# Recognising a greasy patch with a charged rim: a nanobody against a *Ferruginibacter* response regulator

A surface that mixes hydrocarbon with charge is awkward to bind, because covering its greasy parts also strips water from polar groups that then need new partners. The target here, a response regulator transcription factor from *Ferruginibacter*, posed this problem. One helix displayed methionine, isoleucine and leucine beside an aspartate and an arginine, and a neighbouring loop led into another hydrophobic stretch.

Target sequence: MTTILIVDDEPDLLRMVSIALSLENFETLTAATKNQAVAILHHAIPDLIILDVNLSGHDGRDFCKELKSNTAFKHIPVLLYSADQQKLADFELCNADAVLAKPFDIWQLTATVKRLAIKVRLT

Starting nanobody: QVQLQESGGGLVQAGGSLRLSCAASGSTISNKLVGWYRQAPGKQREFVAISLNEYINYAGSVKGRFTISRDNAKNTVYLQMNSLEPEDTAVYYCNVYIGRTEYWGQGTQVTVSA

In silico complex, binder last:
């Protein structure tokens, strides 16, 4: 069972993304804030994290940097999304594994999640 | 007070089409998360379609046959159902999230005969 943590402070979009991934047979964990996401990570290690850049007073890019510098979490792929093109332009600086501009196609999101959650990357 | 009223259900033969309507009153539903769900006798209510602005998703069993759409001027959401099968027989419900509250309609019966 592949588990996806979704971190987004927009409750309707969070619900939409969770439903879309559940239809693709992913288990989802949802967080509306960085603090909620951290609390979940104390109890569960997801196979992928979807992370909104704009998180109610926190920058998702900074949270991505924190995750990637922590030995316990650095292996987890991170998919960032944002409506702000300038914030997406520097996603490589935070070592995110993929980015999507809002609004994104739901199929594009689910396909990206499948690609990142499959473990074989290269040799 | 937010209210949802479904209509457009009925009896149709397999291969036929129906368009369901869900008219909302008491609040606008533009830019709100709206959806269609269905419940067949003896089964759990299941997801059919969901819409939030540009984001649209369908259950796999209806993808390609059903289309969710809106008319914001009428404050109404639609479900166009094509190529109906007997397995589509159910009571169809619309819902909307407004704030943190989920509102449901009363449902409309769709019956697809062989």
């Amino acid at each position: 069972m592949t588990t996806i943590l979704i971190v987004d402070d927009e409750p309707d979009l969070l619900r939409m993304v969770s439903i879309a991934l559940s239809l693709e047979n992913f288990e989802t964990l949802t967080a509306a804030t960085k603090n909620q996401a951290v609390a979940i990570l104390h109890h569960a290690i997801p196979d992928l994290i979807i992370l909104d850049v704009n998180l109610s007073g926190h920058d998702g890019r900074d949270f991505c940097k924190e995750l990637k510098s922590n030995t316990a979490f650095k292996h987890i792929p991170v998919l960032l999304y944002s409506a702000d093109q300038q914030k997406l332009a520097d996603f490589e600086l935070c070592n995110a594994d993929a980015v999507l501009a809002k609004p994104f196609d739901i199929w594009q999101l689910t396909a990206t999640v499948k690609r990142l959650a499959i473990k074989v990357r290269l040799t | 007070q937010v209210q949802l009223q479904e209509s457009g259900g009925g009896l149709v033969q397999a291969g036929g089409s129906l368009r369901l309507s869900c008219a909302a009153s008491g609040s606008t539903i533009s830019n709100k998360l709206v959806g269609w769900y269905r419940q067949a006798p003896g089964k759990q209510r299941e997801f059919v379609a969901i819409s939030l602005n540009e984001y649209i998703n369908y259950a796999g069993s209806v993808k390609g046959r059903f289309t969710i759409s809106r008319d914001n001027a009428k404050n109404t959401v639609y479900l166009q159902m094509n190529s109906l099968e007997p397995e589509d027989t159910a009571v169809y419900y619309c819902n909307v999230y407004i704030g943190r509250t989920e509102y449901w309609g009363q449902g409309t019966q769709v019956t697809v005969s062989a």

All structures and outcomes here were predicted computationally, and none was confirmed by experiment. Numbering runs sequentially along each chain, without an antibody scheme, and residues belong to the nanobody unless assigned to the target.

At the start, Leu33 of CDR1, framework Phe47, Ile50 and Leu52 of CDR2, and Tyr97 of CDR3 lined the target helix from Asp12 to Leu23. Glu54, Tyr55 and Asn57 of CDR2 met the target segment from Pro103 to Ile106. A script chose the swaps, and each variant was built from and compared with the best design so far, called the working design.

## 1. Positions 33, 54, 56 and 97

With serine in place of Leu33, arginine in place of Glu54, lysine in place of Ile56 and valine in place of Tyr97, computed binding went down sharply. No reliable complex emerged. Leu33 had covered target Asp12, Arg15 and Met16, and Tyr97 the same arginine, so shrinking both may have exposed the helix.

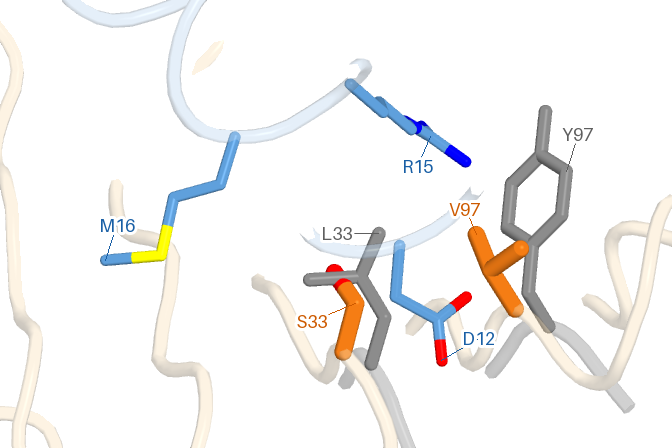
Serine in place of Leu33 and valine in place of Tyr97, with old side chains gray, new ones orange, and target Asp12, Arg15 and Met16 blue. Here and below, any dashes link polar atoms that lie close in one sampled model; the discussion ignores those that don't recur across predictions.

## 2. Positions 52, 55, 97 and 102

Asparagine in place of Leu52, phenylalanine in place of Tyr55, alanine in place of Tyr97 and glutamine in place of Glu102 were predicted to weaken binding greatly. The nanobody's placement became uncertain. Plausible costs were the loss of leucine against target Leu13 and of the ring against target Arg15.

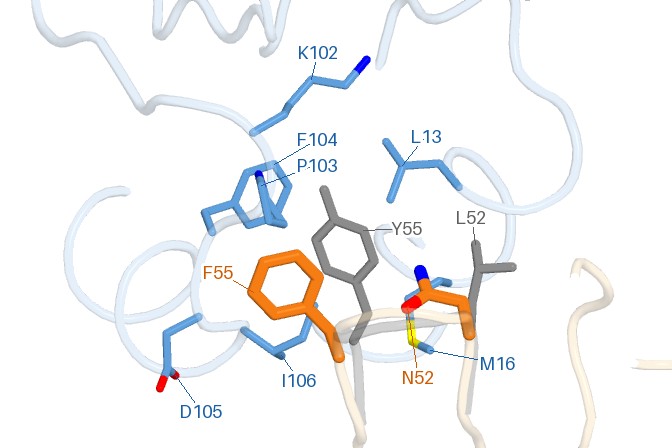
Phenylalanine in place of Tyr55 and asparagine in place of Leu52, overlaid on the earlier complex near target Leu13, Met16 and Phe104.

## 3. Positions 33, 52, 58 and 97

This variant carried arginine in place of both Leu33 and Tyr97, histidine in place of Leu52 and threonine in place of Tyr58. Predicted affinity decreased steeply. Both arginines replaced neighbours of target Arg15, suggesting charge repulsion, although there was no dependable structure to check.

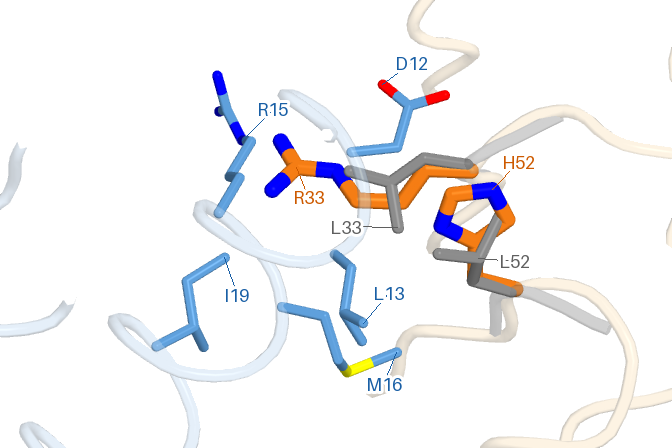
Histidine in place of Leu52 and arginine in place of Leu33, overlaid on the earlier complex near target Asp12, Arg15 and Met16.

## 4. Positions 54, 57, 97 and 102

Methionine in place of Glu54, isoleucine in place of Asn57 and glutamine in place of both Tyr97 and Glu102 were predicted to strengthen binding. This variant became the working design.

Whereas Asn57 had leaned on target Ile106, Ile57 settled against target Met16 and Ala20, a natural setting for hydrocarbon. In CDR3, Gln97 kept tyrosine's contact with target Arg15 and added hydrogen bonds to target Asp12 and the Pro11 backbone. Gln102 and framework Tyr37 both gained hydrogen bonds to target Arg15, and Tyr55 gained one to the target's Phe104 backbone. Position 54 lost its contact with target Pro103, and Leu52 and Tyr55 left target Leu13. Better polar pairing probably helped outweigh these losses, but no swap was isolated.

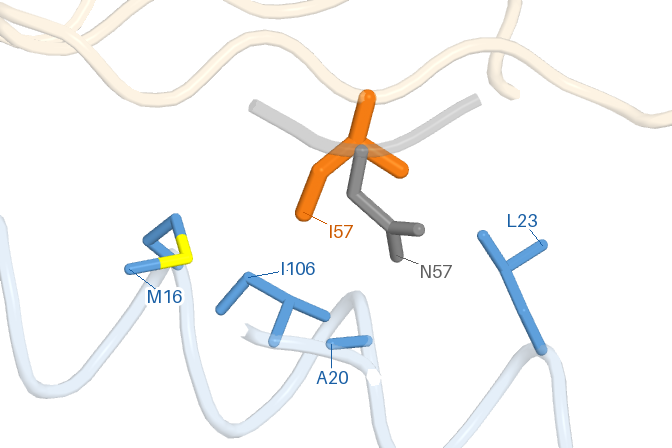
Isoleucine in place of Asn57, with target Met16, Ala20, Leu23 and Ile106.

## 5. Positions 50, 52, 55 and 58

Given valine in place of Ile50, glutamate in place of Tyr55 and phenylalanine in place of both Leu52 and Tyr58, predicted affinity decreased. Positions 50 and 58 kept their contacts, and Phe52 reached beyond target Asp12 to Leu13 and Met16. Glu55, however, only grazed the target, and the hydrogen bond to its Phe104 backbone vanished, as did the one from the Leu33 backbone to target Asp12. A carboxylate probably suited the greasy surroundings of position 55 poorly.

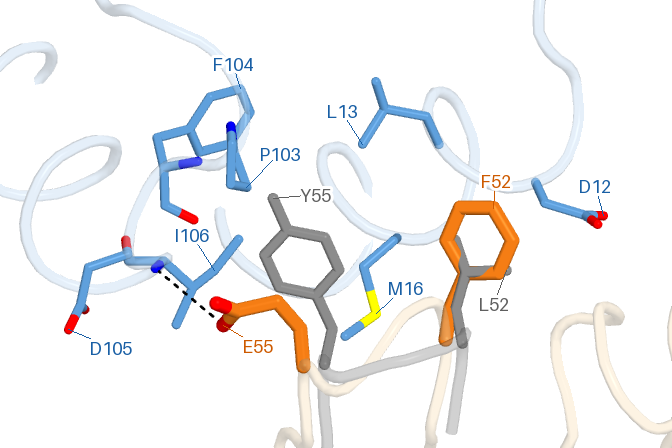
Glutamate in place of Tyr55 and phenylalanine in place of Leu52, with target Leu13, Met16, Phe104 and Ile106.

## 6. Positions 95 and 97

Lysine in place of Asn95 and leucine in place of Gln97 sent computed binding far down. Asn95 had hydrogen-bonded to target Arg15, and Gln97 to target Pro11 and Asp12. The new geometry was unresolved, but lysine would bring like charges together, and leucine's side chain cannot form hydrogen bonds.

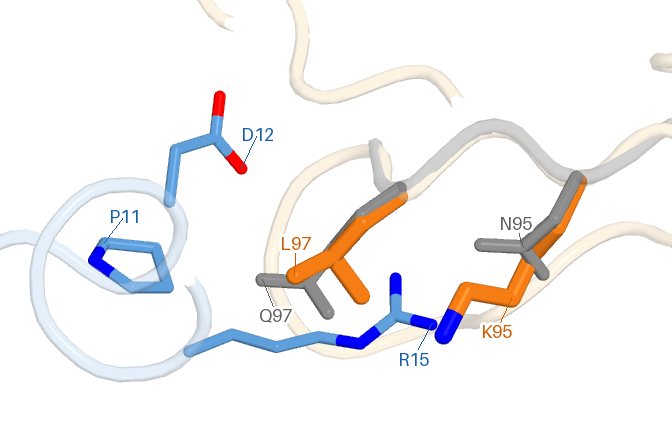
Leucine in place of Gln97 and lysine in place of Asn95, overlaid on the earlier complex near target Pro11, Asp12 and Arg15.

## 7. Positions 31, 52, 55 and 100

The swaps were lysine in place of Asn31, aspartate in place of Leu52, glutamine in place of Tyr55 and isoleucine in place of Arg100. Predicted affinity decreased greatly, and no trustworthy arrangement was found. Leu52 had rested on target Asp12, so an aspartate there may have set two negative charges side by side.

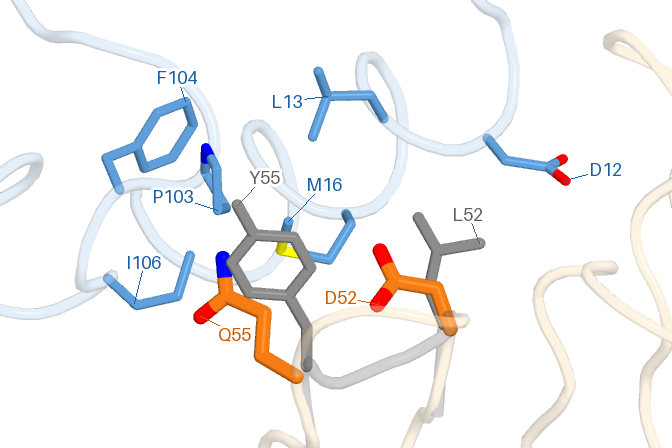
Glutamine in place of Tyr55 and aspartate in place of Leu52, overlaid on the earlier complex near target Asp12, Met16 and Phe104.

## 8. Positions 55 and 102

Isoleucine in place of Tyr55, with arginine in place of Gln102, was predicted to weaken binding severely. The new contacts could not be assigned. Isoleucine's side chain could not replace the hydrogen bond to target Phe104, and arginine would confront target Arg15 where glutamine had partnered it.

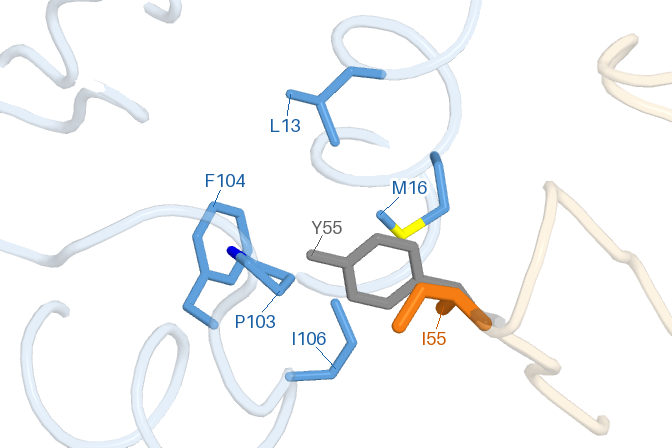
Isoleucine in place of Tyr55, overlaid on the earlier complex near target Met16, Phe104 and Ile106.

## 9. Positions 31, 32, 55 and 99

With histidine in place of Asn31, serine in place of Lys32, tryptophan in place of Tyr55 and glutamine in place of Gly99, computed binding went down steeply. The complex was poorly defined. Positions 31, 32 and 99 had only brushed the target around Asp12, whereas Tyr55 had fitted against its Met16 and Phe104, where tryptophan may have been too bulky.

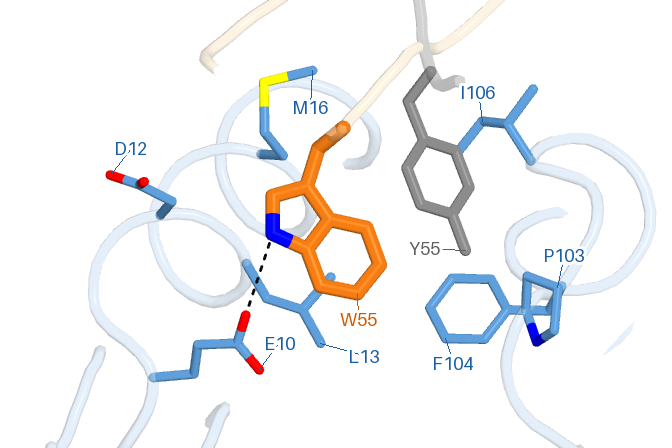
Tryptophan in place of Tyr55, with target Leu13, Met16, Phe104 and Ile106.

## 10. Positions 31, 33, 52 and 57

Isoleucine in place of Asn31, glycine in place of Leu33 and proline in place of both Leu52 and Ile57 greatly decreased predicted affinity. No credible docking remained. The leucines and Ile57 had all lain along the target helix, and glycine and proline may have both reduced that packing and distorted the binding loops.

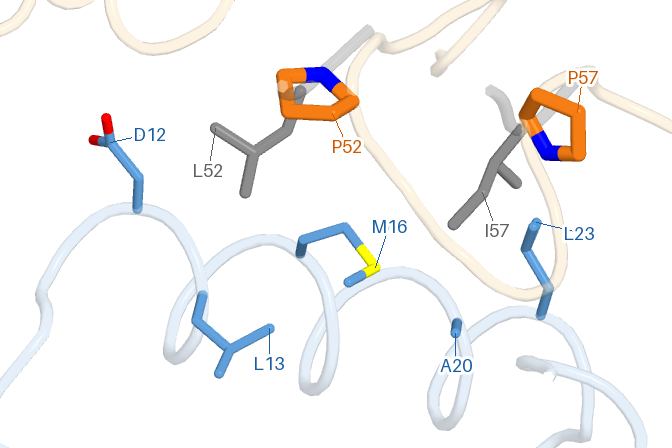
Proline in place of Ile57 and Leu52, overlaid on the earlier complex near target Asp12, Met16 and Ala20.

## 11. Positions 33, 52, 55 and 95

This variant had phenylalanine in place of Leu33, Leu52 and Tyr55, and threonine in place of Asn95. Computed binding went far down, leaving the interface uncertain. Crowding at position 33 was a possible cause, as was losing the hydrogen bonds from Tyr55 to target Phe104 and from Asn95 to target Arg15.

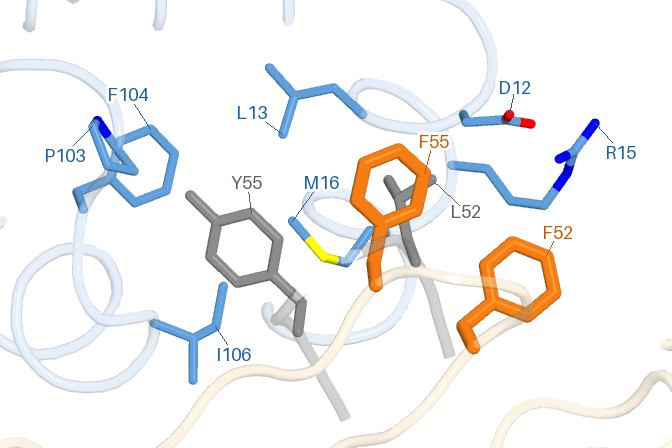
Phenylalanine in place of Tyr55 and Leu52, with target Asp12, Leu13, Met16 and Phe104.

## 12. Positions 55 and 57

Phenylalanine in place of Tyr55 and asparagine in place of Ile57 were predicted to weaken binding greatly. No firm binding geometry emerged. One swap removed the hydroxyl available to the target's Phe104 backbone, and the other withdrew hydrocarbon from target Met16 and Ala20. Either could have mattered.

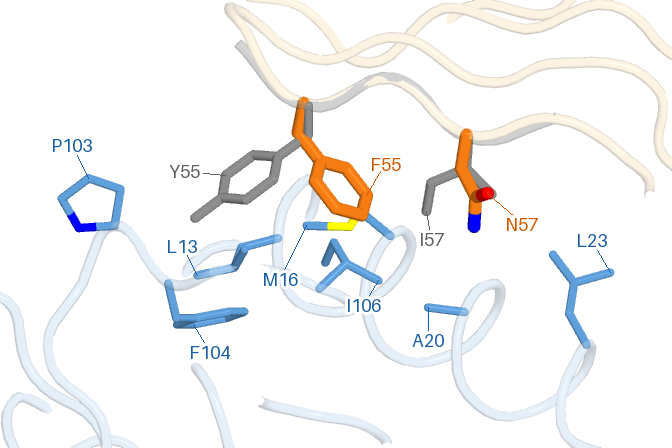
Phenylalanine in place of Tyr55 and asparagine in place of Ile57, overlaid on the earlier complex near target Met16, Ala20 and Phe104.

## 13. Positions 55, 58, 95 and 100

Leucine in place of Tyr55 came with phenylalanine in place of Tyr58, histidine in place of Asn95 and serine in place of Arg100. Predicted affinity decreased sharply, and the nanobody could not be placed reliably. Disturbing the hydrogen-bond partners of target Phe104 and Arg15 together may have loosened both sides of the interface.

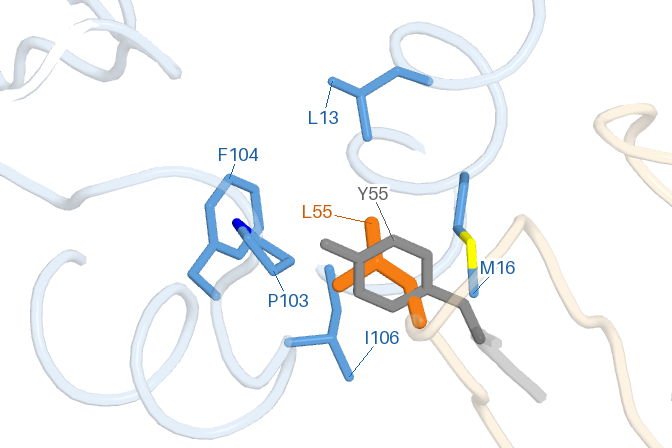
Leucine in place of Tyr55, with target Met16, Phe104 and Ile106.

## 14. Positions 50, 57, 58 and 95

With leucine in place of Ile50, asparagine in place of Ile57, tryptophan in place of Tyr58 and glycine in place of Asn95, computed binding went down heavily. Only the old contacts offered clues. Both isoleucines had covered target Met16, and glycine had no side chain to offer target Arg15.

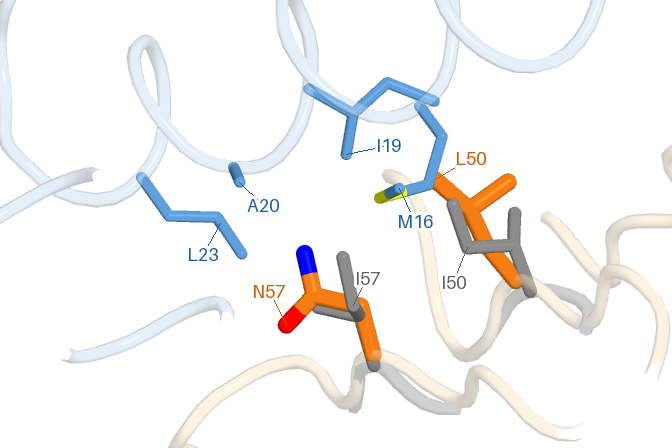
Asparagine in place of Ile57 and leucine in place of Ile50, overlaid on the earlier complex near target Met16, Ile19 and Ala20.

## 15. Positions 52 and 55

Valine in place of Leu52 and methionine in place of Tyr55 brought a large decrease in predicted affinity. The bound arrangement was unclear. Valine shortened a side chain that had reached target Asp12, and methionine was presumably a poor substitute in the hydrogen bond to target Phe104.

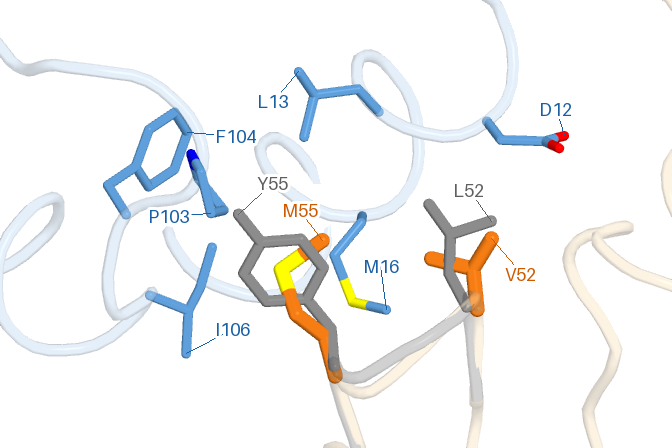
Methionine in place of Tyr55 and valine in place of Leu52, overlaid on the earlier complex near target Asp12, Met16 and Phe104.

## 16. Positions 58 and 100

Leucine in place of Tyr58 and lysine in place of Arg100 were predicted to weaken binding. Position 58 still only skimmed target Leu23, while Lys100 gave up arginine's packing against target Pro11. These peripheral changes did not clearly explain the result.

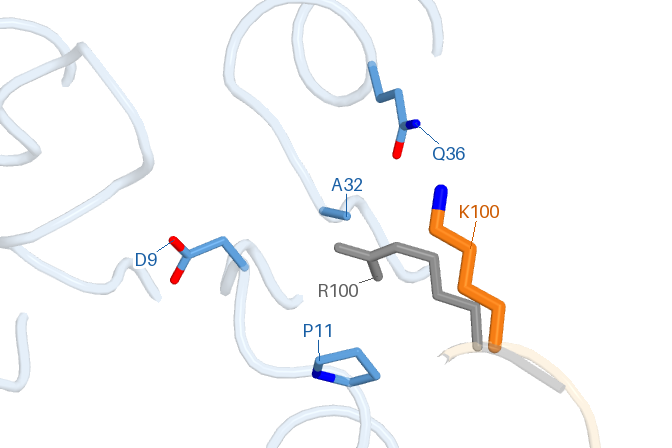
Lysine in place of Arg100, with target Asp9, Pro11, Ala32 and Gln36.

## 17. Positions 52 and 55

With phenylalanine in place of Leu52 and asparagine in place of Tyr55, computed binding went up, and both swaps entered the working design. Phe52 spread over target Asp12, Leu13 and Met16, where leucine had met only the aspartate. Asn55 hydrogen-bonded to the target backbone at Ile106 as well as Phe104, and lay against target Met16 and Ile106. Met54 gained contact with target Phe104, while Leu33 regained target Met16 but lost its backbone hydrogen bond to target Asp12.

An amide can both donate and accept hydrogen bonds, which suits exposed backbone. Phe52 had made the same contacts in variant 5, so its value probably depended on the accompanying swaps.

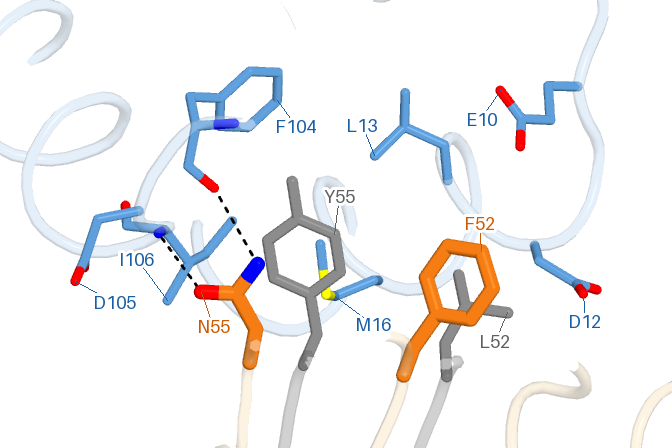
Asparagine in place of Tyr55 and phenylalanine in place of Leu52, with target Leu13, Met16, Phe104 and Ile106.

## 18. Positions 52, 53, 56 and 100

Tyrosine in place of Phe52, serine in place of Asn53, leucine in place of Ile56 and aspartate in place of Arg100 increased predicted affinity, and all were kept. Tyr52 preserved the ring's contacts. Ser53 and Leu56 came within grazing distance of target Pro103 and Trp107 respectively, while Asp100 only skimmed target Pro11. Leu33 recovered its backbone hydrogen bond to target Asp12, and Gln97 pressed against that aspartate but lost its bond to target Pro11. These small, mixed shifts singled out no cause.

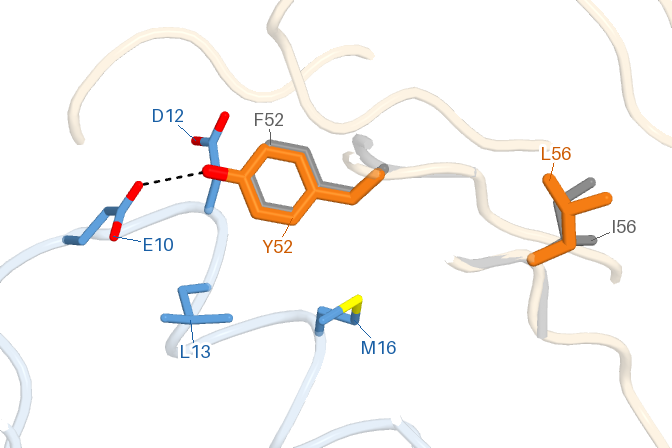
Tyrosine in place of Phe52 and leucine in place of Ile56, with target Glu10, Asp12, Leu13 and Met16.

## What the target wants from a binder

Variant 18 was the best overall, combining its swaps with those retained from variants 4 and 17. Its predicted affinity was far above that of the start, and its interface was modelled with confidence.

Final nanobody: QVQLQESGGGLVQAGGSLRLSCAASGSTISNKLVGWYRQAPGKQREFVAISYSMNLIYAGSVKGRFTISRDNAKNTVYLQMNSLEPEDTAVYYCNVQIGDTQYWGQGTQVTVSA

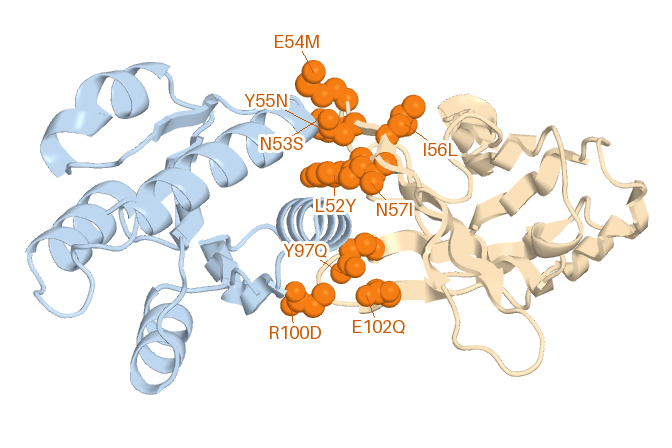
The whole final complex, with the target pale blue, the nanobody pale orange and side chains that differ from the start as orange spheres.

The predictions favour a hydrophobic centre around target Met16, built from aliphatic Leu33, Ile50 and Ile57 and an aromatic ring at position 52. Phe47 extends this cover to target Ile19 and Leu23, Met54 to target Pro103 and Phe104, and Ile57 to target Ile106 and Trp107.

At the edges they favour neutral hydrogen-bonding groups. Tyr37, Asn95, Gln97 and Gln102 all bonded to target Arg15 in the final model, and the Leu33 backbone bonded to target Asp12. Position 55 appears to need a side chain shaped to bond with the target backbone around Phe104, as tyrosine and asparagine did.

They argue against positive charge facing target Arg15, acids at positions 52 and 55, a purely hydrophobic or oversized residue at 55, and stripping hydrocarbon from 33 or 57. Because every variant combined swaps, each of these preferences remains an inference.